# Antibody edits against the DRBM domain of ribonuclease 3

A lone aspartate stood out in the binding site, its only acidic residue, set on a strand among mostly small or nonpolar neighbours. The target was the double-stranded RNA-binding (DRBM) domain of ribonuclease 3 from Leifsonia xyli subsp. xyli. The binder was an antibody Fv, with its heavy chain (HC) and light chain (LC) each numbered sequentially.

Target sequence: DPKTSLQEAAAHHGAGQPVYTVINTGPDHSKTFHATVDVGGLVTASGEGTSKKQAEMAAALSAWTALTN

Starting design: VH: QVQLVQSGAEVKKPGSSVKVSCKASGYTSDEYRYSWVRQAPGQGLEYLGYIIPIQDTANYNDKFKGRVTITADKSTSTAYMELSSLRSEDTAVYYCARNDMDGLIVTINVWGQGTMVTVSS VL: DVVMTQSPLSLPVTLGQPASISCRSSQSLLLGVGLTVLYWFQQRPGQSPRRLIYKVSNRDSGVPDRFSGSGSGTDFTLKISRVEAEDVGVYYCMQGAQFPWTFGQGTKLEIK

Predicted complex (target, then binder):
Amino acid sequence: DPKTSLQEAAAHHGAGQPVYTVINTGPDHSKTFHATVDVGGLVTASGEGTSKKQAEMAAALSAWTALTN
Amino acid sequence: QVQLVQSGAEVKKPGSSVKVSCKASGYTSDEYRYSWVRQAPGQGLEYLGYIIPIQDTANYNDKFKGRVTITADKSTSTAYMELSSLRSEDTAVYYCARNDMDGLIVTINVWGQGTMVTVSS
Amino acid sequence: DVVMTQSPLSLPVTLGQPASISCRSSQSLLLGVGLTVLYWFQQRPGQSPRRLIYKVSNRDSGVPDRFSGSGSGTDFTLKISRVEAEDVGVYYCMQGAQFPWTFGQGTKLEIK
């Protein structure tokens, strides 16, 4: 789970819990969700999906990759 | 480009609080992030913390034992730093700074002019 | 917190001569994408800090090419190939890899 993995990486870097902001666009029956995550003011990343959860997981995976090898 | 203009110098007594403002002007967005850094006379730089106004989220250097609070007013593009229970060693110039991005990495670039806070009896 | 240690703390230099400032971190500043988050700032007398170098060796726009940064792991160096009068001030390294961000003690560069 990318969100759990990111939470562990954030702790390793002295940061608190990652913070997500999500918006959506498009027509009601076909919305696209856009998430942004901040990790302790060190790293920020974005992701999209067809649900809030999917967008957040995409953003989390991107931020996790920036923090870890 | 973006300029950060801080409130004026303050003289405070020990035990009181101070609140410093930092107004962004020029091209601005409420997506920008603010950091606060201080510098005691003749001393180095010390990071206090940051705020992300759109997320209404702040994080602080634990060194200040919960005495610092950072807030923002998105409608006026202004960030604030409040330091409570002031001591003489809190005498310093307080700087606000705007964060920018280098890829996914958050950085510090634009700095305000600084606000001198003097704590004396 | 990551401790950043600069040397020397005072650096008197003759105009036109090179200068070198060392910065050491108490732990690696490398992030997962292979980037090392080490910055150099210049603070001229009476002014706010100005960023000179980001990610170890990249000069910011408008920074003269006589400034260069290098290093890896925990050891980093800022070099000025030929010191000019306008270079007087205090130089700080800063790490951006761990919260809270931390600075070195500063190196005061003066003209002899």
């Amino acid at each position: 789970d990318p969100k759990t993995s990111l939470q562990e990486a954030a702790a390793h870097h002295g940061a608190g819990q990652p913070v997500y902001t999500v918006i959506n666009t498009g027509p009601d029956h076909s919305k696209t969700f856009h998430a942004t995550v901040d990790v302790g003011g060190l790293v920020t990343a974005s992701g999209e999906g067809t649900s809030k959860k999917q967008a957040e997981m995409a953003a989390a995976l991107s931020a996790w990759t920036a923090l870890t090898n | 480009q973006v300029q950060l203009v801080q409130s004026g110098a303050e003289v405070k007594k020990p035990g009181s609080s101070v609140k410093v403002s930092c107004k962004a002007s020029g091209y601005t967005s409420d997506e920008y992030r603010y950091s606060w850094v201080r510098q005691a006379p003749g001393q180095g730089l010390e990071y206090l913390g940051y705020i992300i106004p759109i997320q209404d989220t702040a994080n602080y250097n634990d060194k200040f034992k919960g005495r610092v609070t950072i807030t923002a007013d998105k409608s006026t593009s202004t960030a604030y730093m409040e330091l409570s229970s002031l001591r003489s060693e809190d005498t310093a110039v307080y700087y606000c700074a705007r964060n920018d991005m280098d890829g996914l990495i958050v950085t510090i670039n634009v700095w305000g002019q600084g606000t001198m806070v003097t704590v004396s009896s | 917190d990551v401790v950043m240690t600069q040397s020397p703390l005072s650096l008197p230099v003759t105009l036109g001569q090179p200068a070198s400032i060392s910065c050491r971190s108490s732990q690696s500043l490398l992030l997962g994408v292979g980037l090392t988050v080490l910055y150099w700032f210049q603070q001229r007398p009476g002014q706010s800090p100005r960023r000179l170098i980001y990610k170890v060796s990249n000069r910011d726009s408008g920074v003269p090419d006589r400034f260069s940064g290098s290093g890896s792991g925990t050891d980093f160096t800022l070099k000025i190939s030929r010191v000019e009068a306008e270079d007087v001030g205090v130089y700080y390294c800063m790490q951006g890899a761990q919260f809270p961000w931390t600075f070195g003690q500063g190196t005061k560069l003066e003209i002899k």

All structures and outcomes here came from computed predictions and comparisons between them, and none was measured.

In the starting design, HC Arg33 formed a salt bridge with that aspartate, target Asp38. HC Tyr50 lay against the target's Gly40–Gly41 loop, and CDR-H3 paired its backbone with the strand from Leu42 to Thr44. The LC reached the target's helices, with CDR-L1 at Ala66 and CDR-L3 at His12 and His13. Each candidate was a single edit to the running best, initially this design.

## LC Ala97→Asn

This candidate ranked far lower than the start and was set aside. LC Ala97, in CDR-L3, had hydrogen-bonded through its backbone to target His13. The asparagine variant could not be placed reliably on the target, so its contacts were unknown. A larger, polar side chain may have disturbed the loop shape that presented the backbone to the histidine.

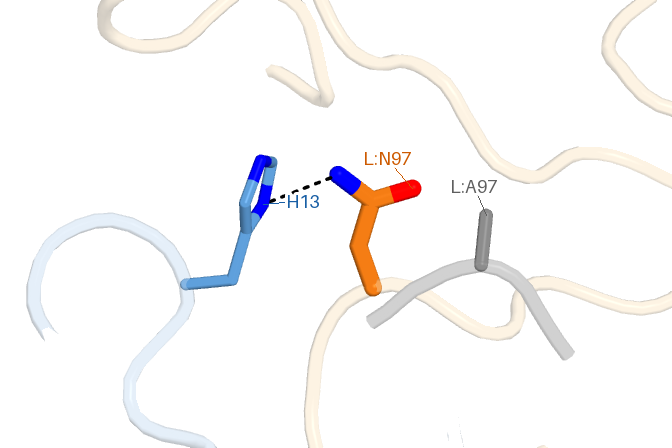
LC Ala97→Asn beside target His13, with the old side chain in gray, the new one in orange and the target in blue. Only one of the repeated predictions is pictured each time, with dashes for its possible hydrogen bonds; the description keeps to bonds found in a majority of the models.

## HC Tyr50→Phe

The calculation strongly disfavored phenylalanine at this CDR-H2 position, and tyrosine stayed. HC Tyr50 had rested against target Gly40 and Gly41 and hydrogen-bonded to the Gly41 backbone. Phenylalanine preserved the ring but lacked the hydroxyl, and no dependable binding geometry emerged. The comparison suggested that the hydroxyl mattered, plausibly because glycines leave their backbone accessible to polar partners.

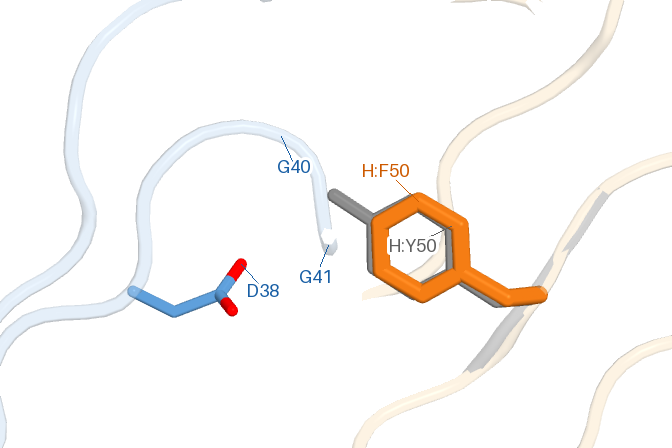
HC Tyr50→Phe, overlaid on the earlier pose, with target Asp38, Gly40 and Gly41.

## HC Val106→Glu

With glutamate in CDR-H3, the candidate was far less likely to bind, by the model, and was dropped. HC Val106 had packed against target Gly41, Leu42 and Val43 while sharing a backbone hydrogen bond with Leu42. The variant's placement was too uncertain to interpret. Burying a charge against this nonpolar stretch would probably have been costly.

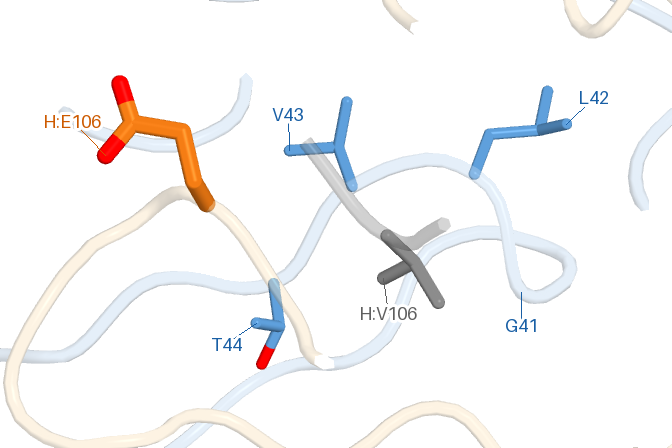
HC Val106→Glu, overlaid on the earlier pose, with target Gly41 through Thr44.

## HC Arg33→Leu

This CDR-H1 edit was computed to be highly unfavorable, leaving the start as the running best. Besides its salt bridge with target Asp38, HC Arg33 had packed against and hydrogen-bonded to target Thr44. Leucine could supply neither the charge nor a side-chain hydrogen bond. That loss was the likely cause, although the predicted complex was too uncertain to confirm it.

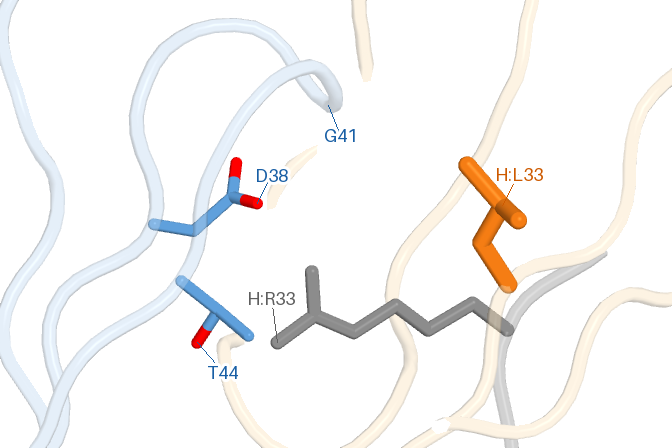
HC Arg33→Leu, overlaid on the earlier pose, with target Asp38, Gly41 and Thr44.

## LC Val33→Asn

Asparagine at this CDR-L1 position ranked higher, and the candidate became the running best. LC Val33 had simply leaned on target Ala66, near the end of a helix. Asparagine kept that packing and added a hydrogen bond between its own backbone and that of Ala66. Because the bond did not use the side chain, the edit probably helped by letting the loop settle differently.

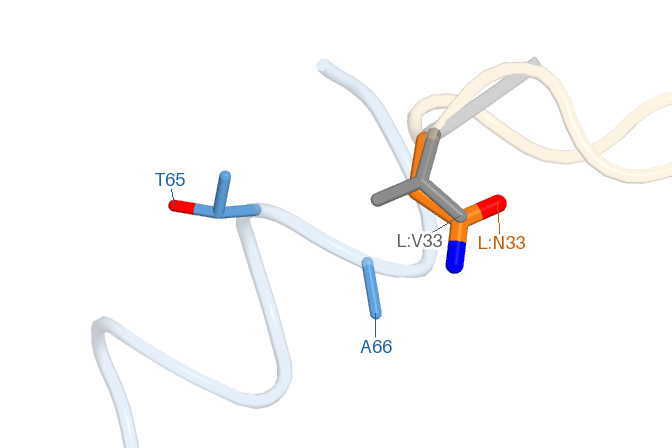
LC Val33→Asn with target Thr65 and Ala66.

## HC Val106→Trp

The tryptophan candidate ranked far below the running best, so valine was retained. Like valine, HC Trp106 touched target Gly41 and Val43 and held the backbone bond to Leu42. It also packed against and hydrogen-bonded to target Thr44, but packing on Leu42 disappeared, as did the bond from HC Arg33 to Thr44. Together with the glutamate result, this suggested a position suited to a compact, nonpolar side chain.

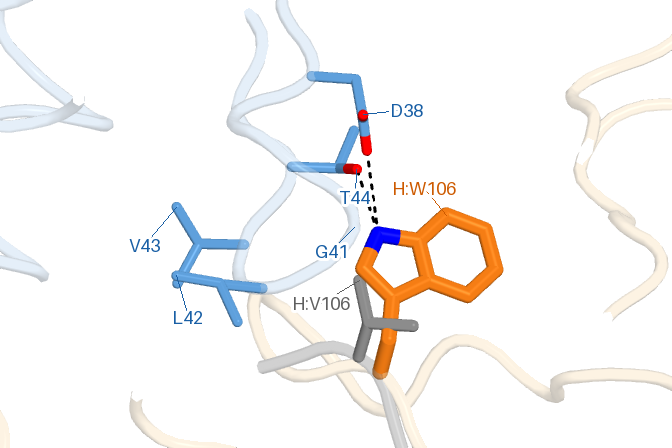
HC Val106→Trp with target Asp38 and Gly41 through Thr44.

## LC Gln98→Tyr

This CDR-L3 edit was favored by the calculation and was carried forward alongside LC Asn33. Glutamine had hydrogen-bonded to the backbone of target His12 and packed against His13. Tyrosine gave up the hydrogen bond and lay against both histidines. An aromatic ring offers histidine a broad, flat surface, which was apparently worth more here than a bond from a flexible side chain.

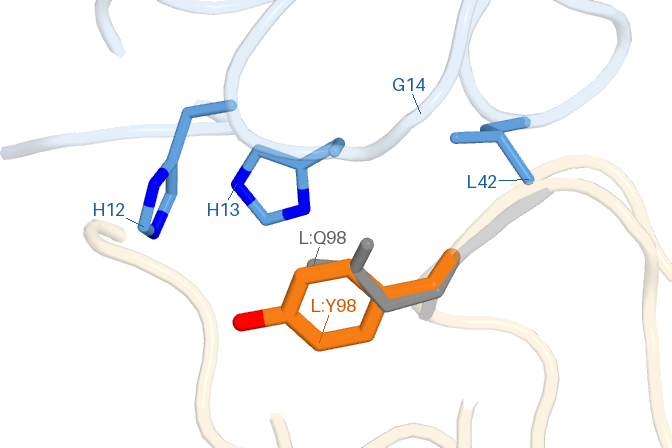
LC Gln98→Tyr with target His12, His13, Gly14 and Leu42.

## LC Asn33→Ser

Serine left the ranking essentially unchanged, and the running best kept asparagine. Both residues packed against target Ala66 and hydrogen-bonded to its backbone, asparagine through its main chain and serine through its side chain. Valine had lacked such a bond. The position therefore seemed to reward a small polar residue that engaged the Ala66 backbone by either route.

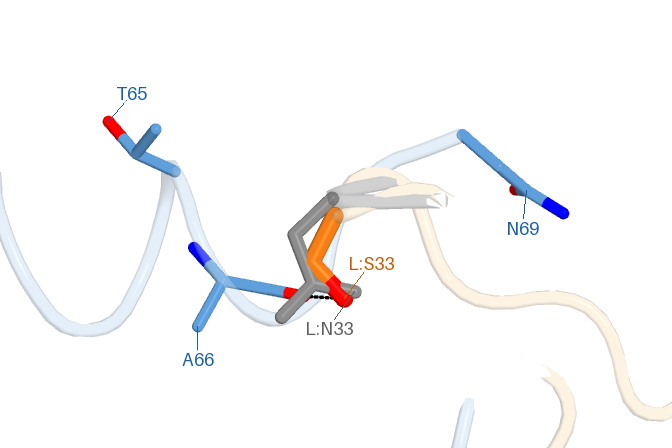
LC Asn33→Ser with target Thr65, Ala66 and Asn69.

## LC Trp101→Arg

By the model, arginine at this CDR-L3 position made the design more likely to bind, and it joined the running best. LC Trp101 had packed against target Leu42, whereas arginine hydrogen-bonded to the backbone of target Gly41. Packing was also lost between HC Leu104 and target Ala66, and between LC Phe99 and target Leu42. A long hydrogen-bond donor reaching the glycine loop appeared to outweigh those losses.

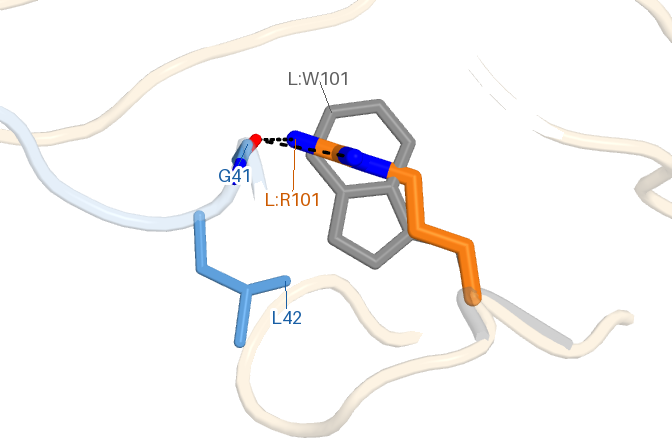
LC Trp101→Arg with target Gly41 and Leu42.

## LC Gly96→Tyr

Replacing this CDR-L3 glycine was computed to be very unfavorable, and the edit was not kept. LC Gly96 had only grazed target Leu42, while tyrosine packed against it and hydrogen-bonded to the target's Gly41 backbone. LC Leu31 also gained contact with Leu42, but HC Val106 lost its packing on target Val43. These mostly added contacts did not explain so large a fall, though the ring may have crowded the neighbouring loops.

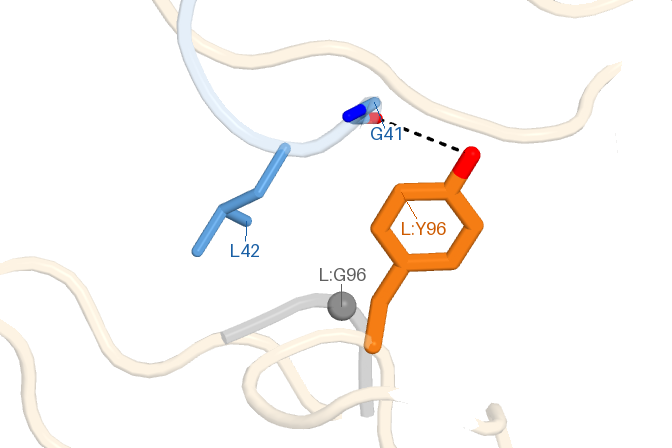
LC Gly96→Tyr with target Gly41 and Leu42.

## LC Arg101→Leu

Leucine ranked far lower than arginine, which remained in place. The hydrogen bond to the target's Gly41 backbone vanished, and the shorter side chain made only glancing contact with target Leu42. HC Tyr50 gained a hydrogen bond to target Asp38, apparently without compensating. The result was consistent with a need for a donor that could reach Gly41.

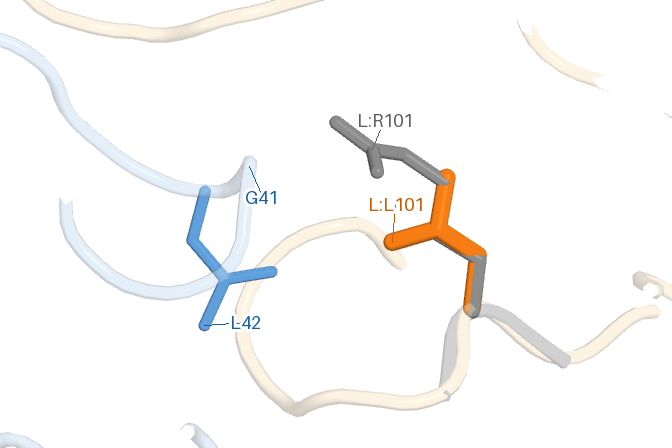
LC Arg101→Leu with target Gly41 and Leu42.

## LC Gly32→Tyr

The calculation disfavored this CDR-L1 edit, and glycine stayed. LC Gly32 had made main-chain hydrogen bonds to the backbone of target Ala66 and Leu67. Tyrosine exchanged them for packing on target Thr65, Ala66 and Asn69. Next to it, LC Asn33 lost its bond and packing with Ala66, although HC Leu104 regained contact there. Side-chain packing seemed a poor substitute for close backbone pairing at the helix end.

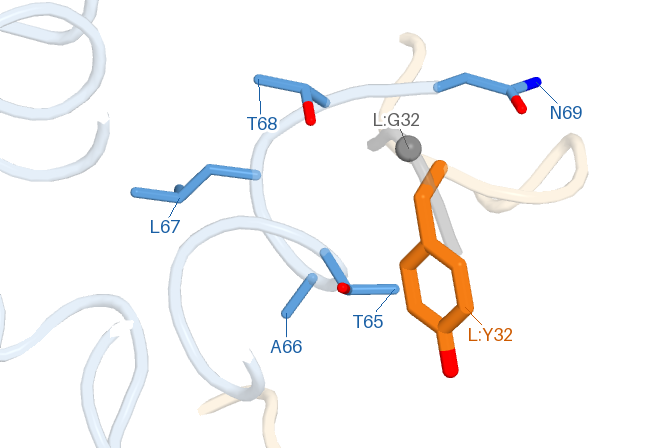
LC Gly32→Tyr with target Thr65 through Asn69.

## LC Gly32→Val

Valine at the same position was much less likely to bind, by the model, and was discarded. It kept glycine's backbone bond to target Ala66 and packed there, but lost the bond to Leu67. Again LC Asn33 lost its hold on Ala66 while HC Leu104 gained contact. Since the bulkier tyrosine had cost less, size alone was not the explanation. The loop may have needed a backbone conformation easy for glycine and especially awkward for β-branched valine.

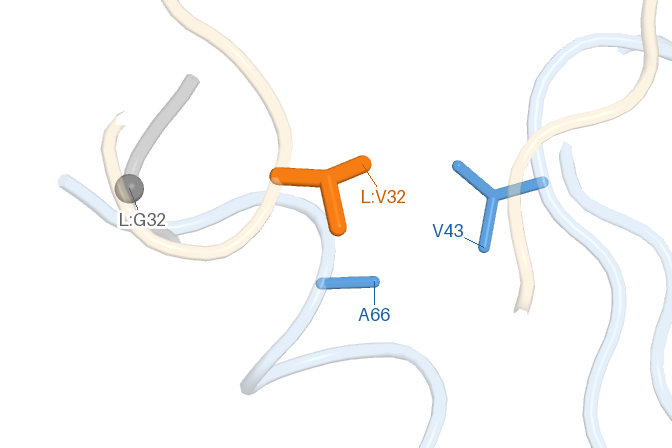
LC Gly32→Val, with the old binder overlaid on the new pose, beside target Val43 and Ala66.

## HC Gln55→Asp

This CDR-H2 candidate ranked far lower and left the running best unchanged. HC Gln55 had only brushed target Val19, Thr21, Thr36 and Asp38, and the aspartate variant yielded no trustworthy arrangement of the complex. Losing such light contacts hardly accounted for the result. Repulsion from target Asp38, near its salt bridge with HC Arg33, was a plausible cause.

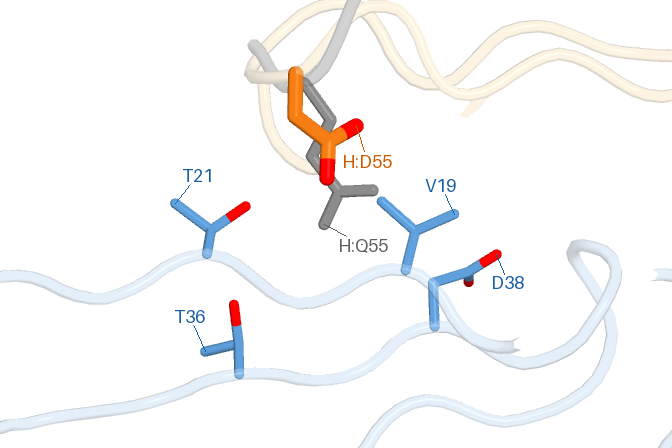
HC Gln55→Asp, overlaid on the earlier pose, with target Val19, Thr21, Thr36 and Asp38.

## LC Arg101→Phe

Phenylalanine was strongly disfavored by the calculation, so arginine was kept. The ring packed against target Leu42, as tryptophan had, but could not hydrogen-bond to Gly41. LC Phe99 regained packing on target Leu42, HC Leu104 returned to Ala66, and HC Tyr50 bonded to Asp38. Tryptophan, leucine and phenylalanine had all ranked below arginine, suggesting that its polar reach mattered more than nonpolar contact.

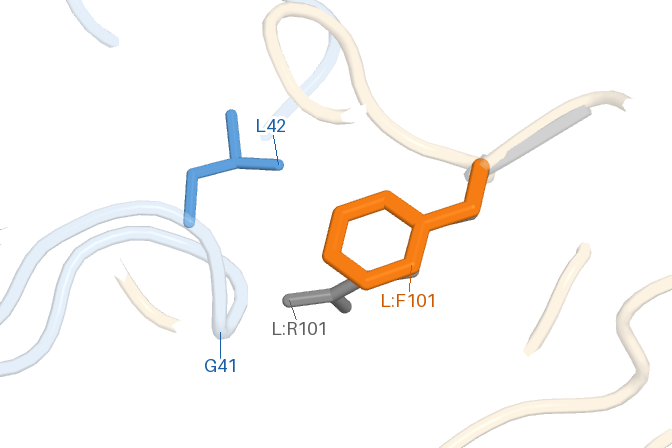
LC Arg101→Phe with target Gly41 and Leu42.

## The design with LC Val33→Asn, Gln98→Tyr and Trp101→Arg

The best design overall combined these three LC edits with an unchanged HC. It ranked far higher than the start, and its interface was predicted with confidence.

Final design: VH: QVQLVQSGAEVKKPGSSVKVSCKASGYTSDEYRYSWVRQAPGQGLEYLGYIIPIQDTANYNDKFKGRVTITADKSTSTAYMELSSLRSEDTAVYYCARNDMDGLIVTINVWGQGTMVTVSS VL: DVVMTQSPLSLPVTLGQPASISCRSSQSLLLGNGLTVLYWFQQRPGQSPRRLIYKVSNRDSGVPDRFSGSGSGTDFTLKISRVEAEDVGVYYCMQGAYFPRTFGQGTKLEIK

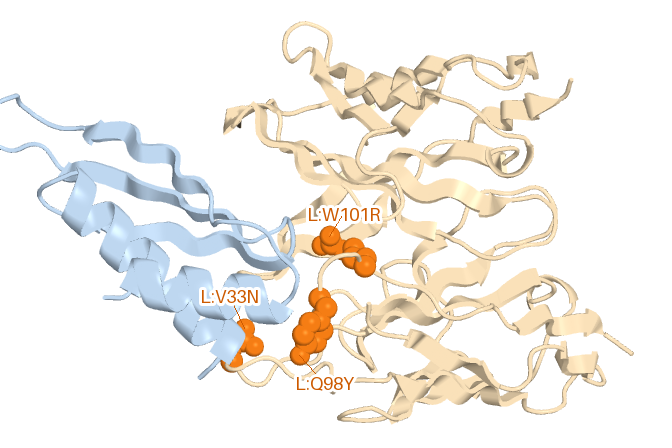
The whole final complex, with the target in pale blue, the binder in pale orange and the side chains of LC Asn33, Tyr98 and Arg101 as orange spheres.

## What the predictions favored against this target

Along the target's strands, the predictions favored a positive HC Arg33 facing Asp38 and Thr44, and a compact, nonpolar HC Val106, which joined HC Leu104 in pairing with the target backbone. At the target's Gly41, they favored side-chain hydrogen-bond donors, supplied by HC Tyr50 and LC Arg101. At the helices, they favored an aromatic LC Tyr98 against target His12 and His13, a small LC Ala97 beside it, and LC Gly32 followed by asparagine or serine at target Ala66.

The edits to avoid, by the model, were acidic residues at HC 55 or 106, nonpolar replacements for the donors at HC 33, HC 50 and LC 101, and larger side chains at HC 106 or LC 32, 96 and 97. Overall, the predictions favored a binder that met the target's exposed backbone with hydrogen bonds and kept its own residues small where the loops approached closely.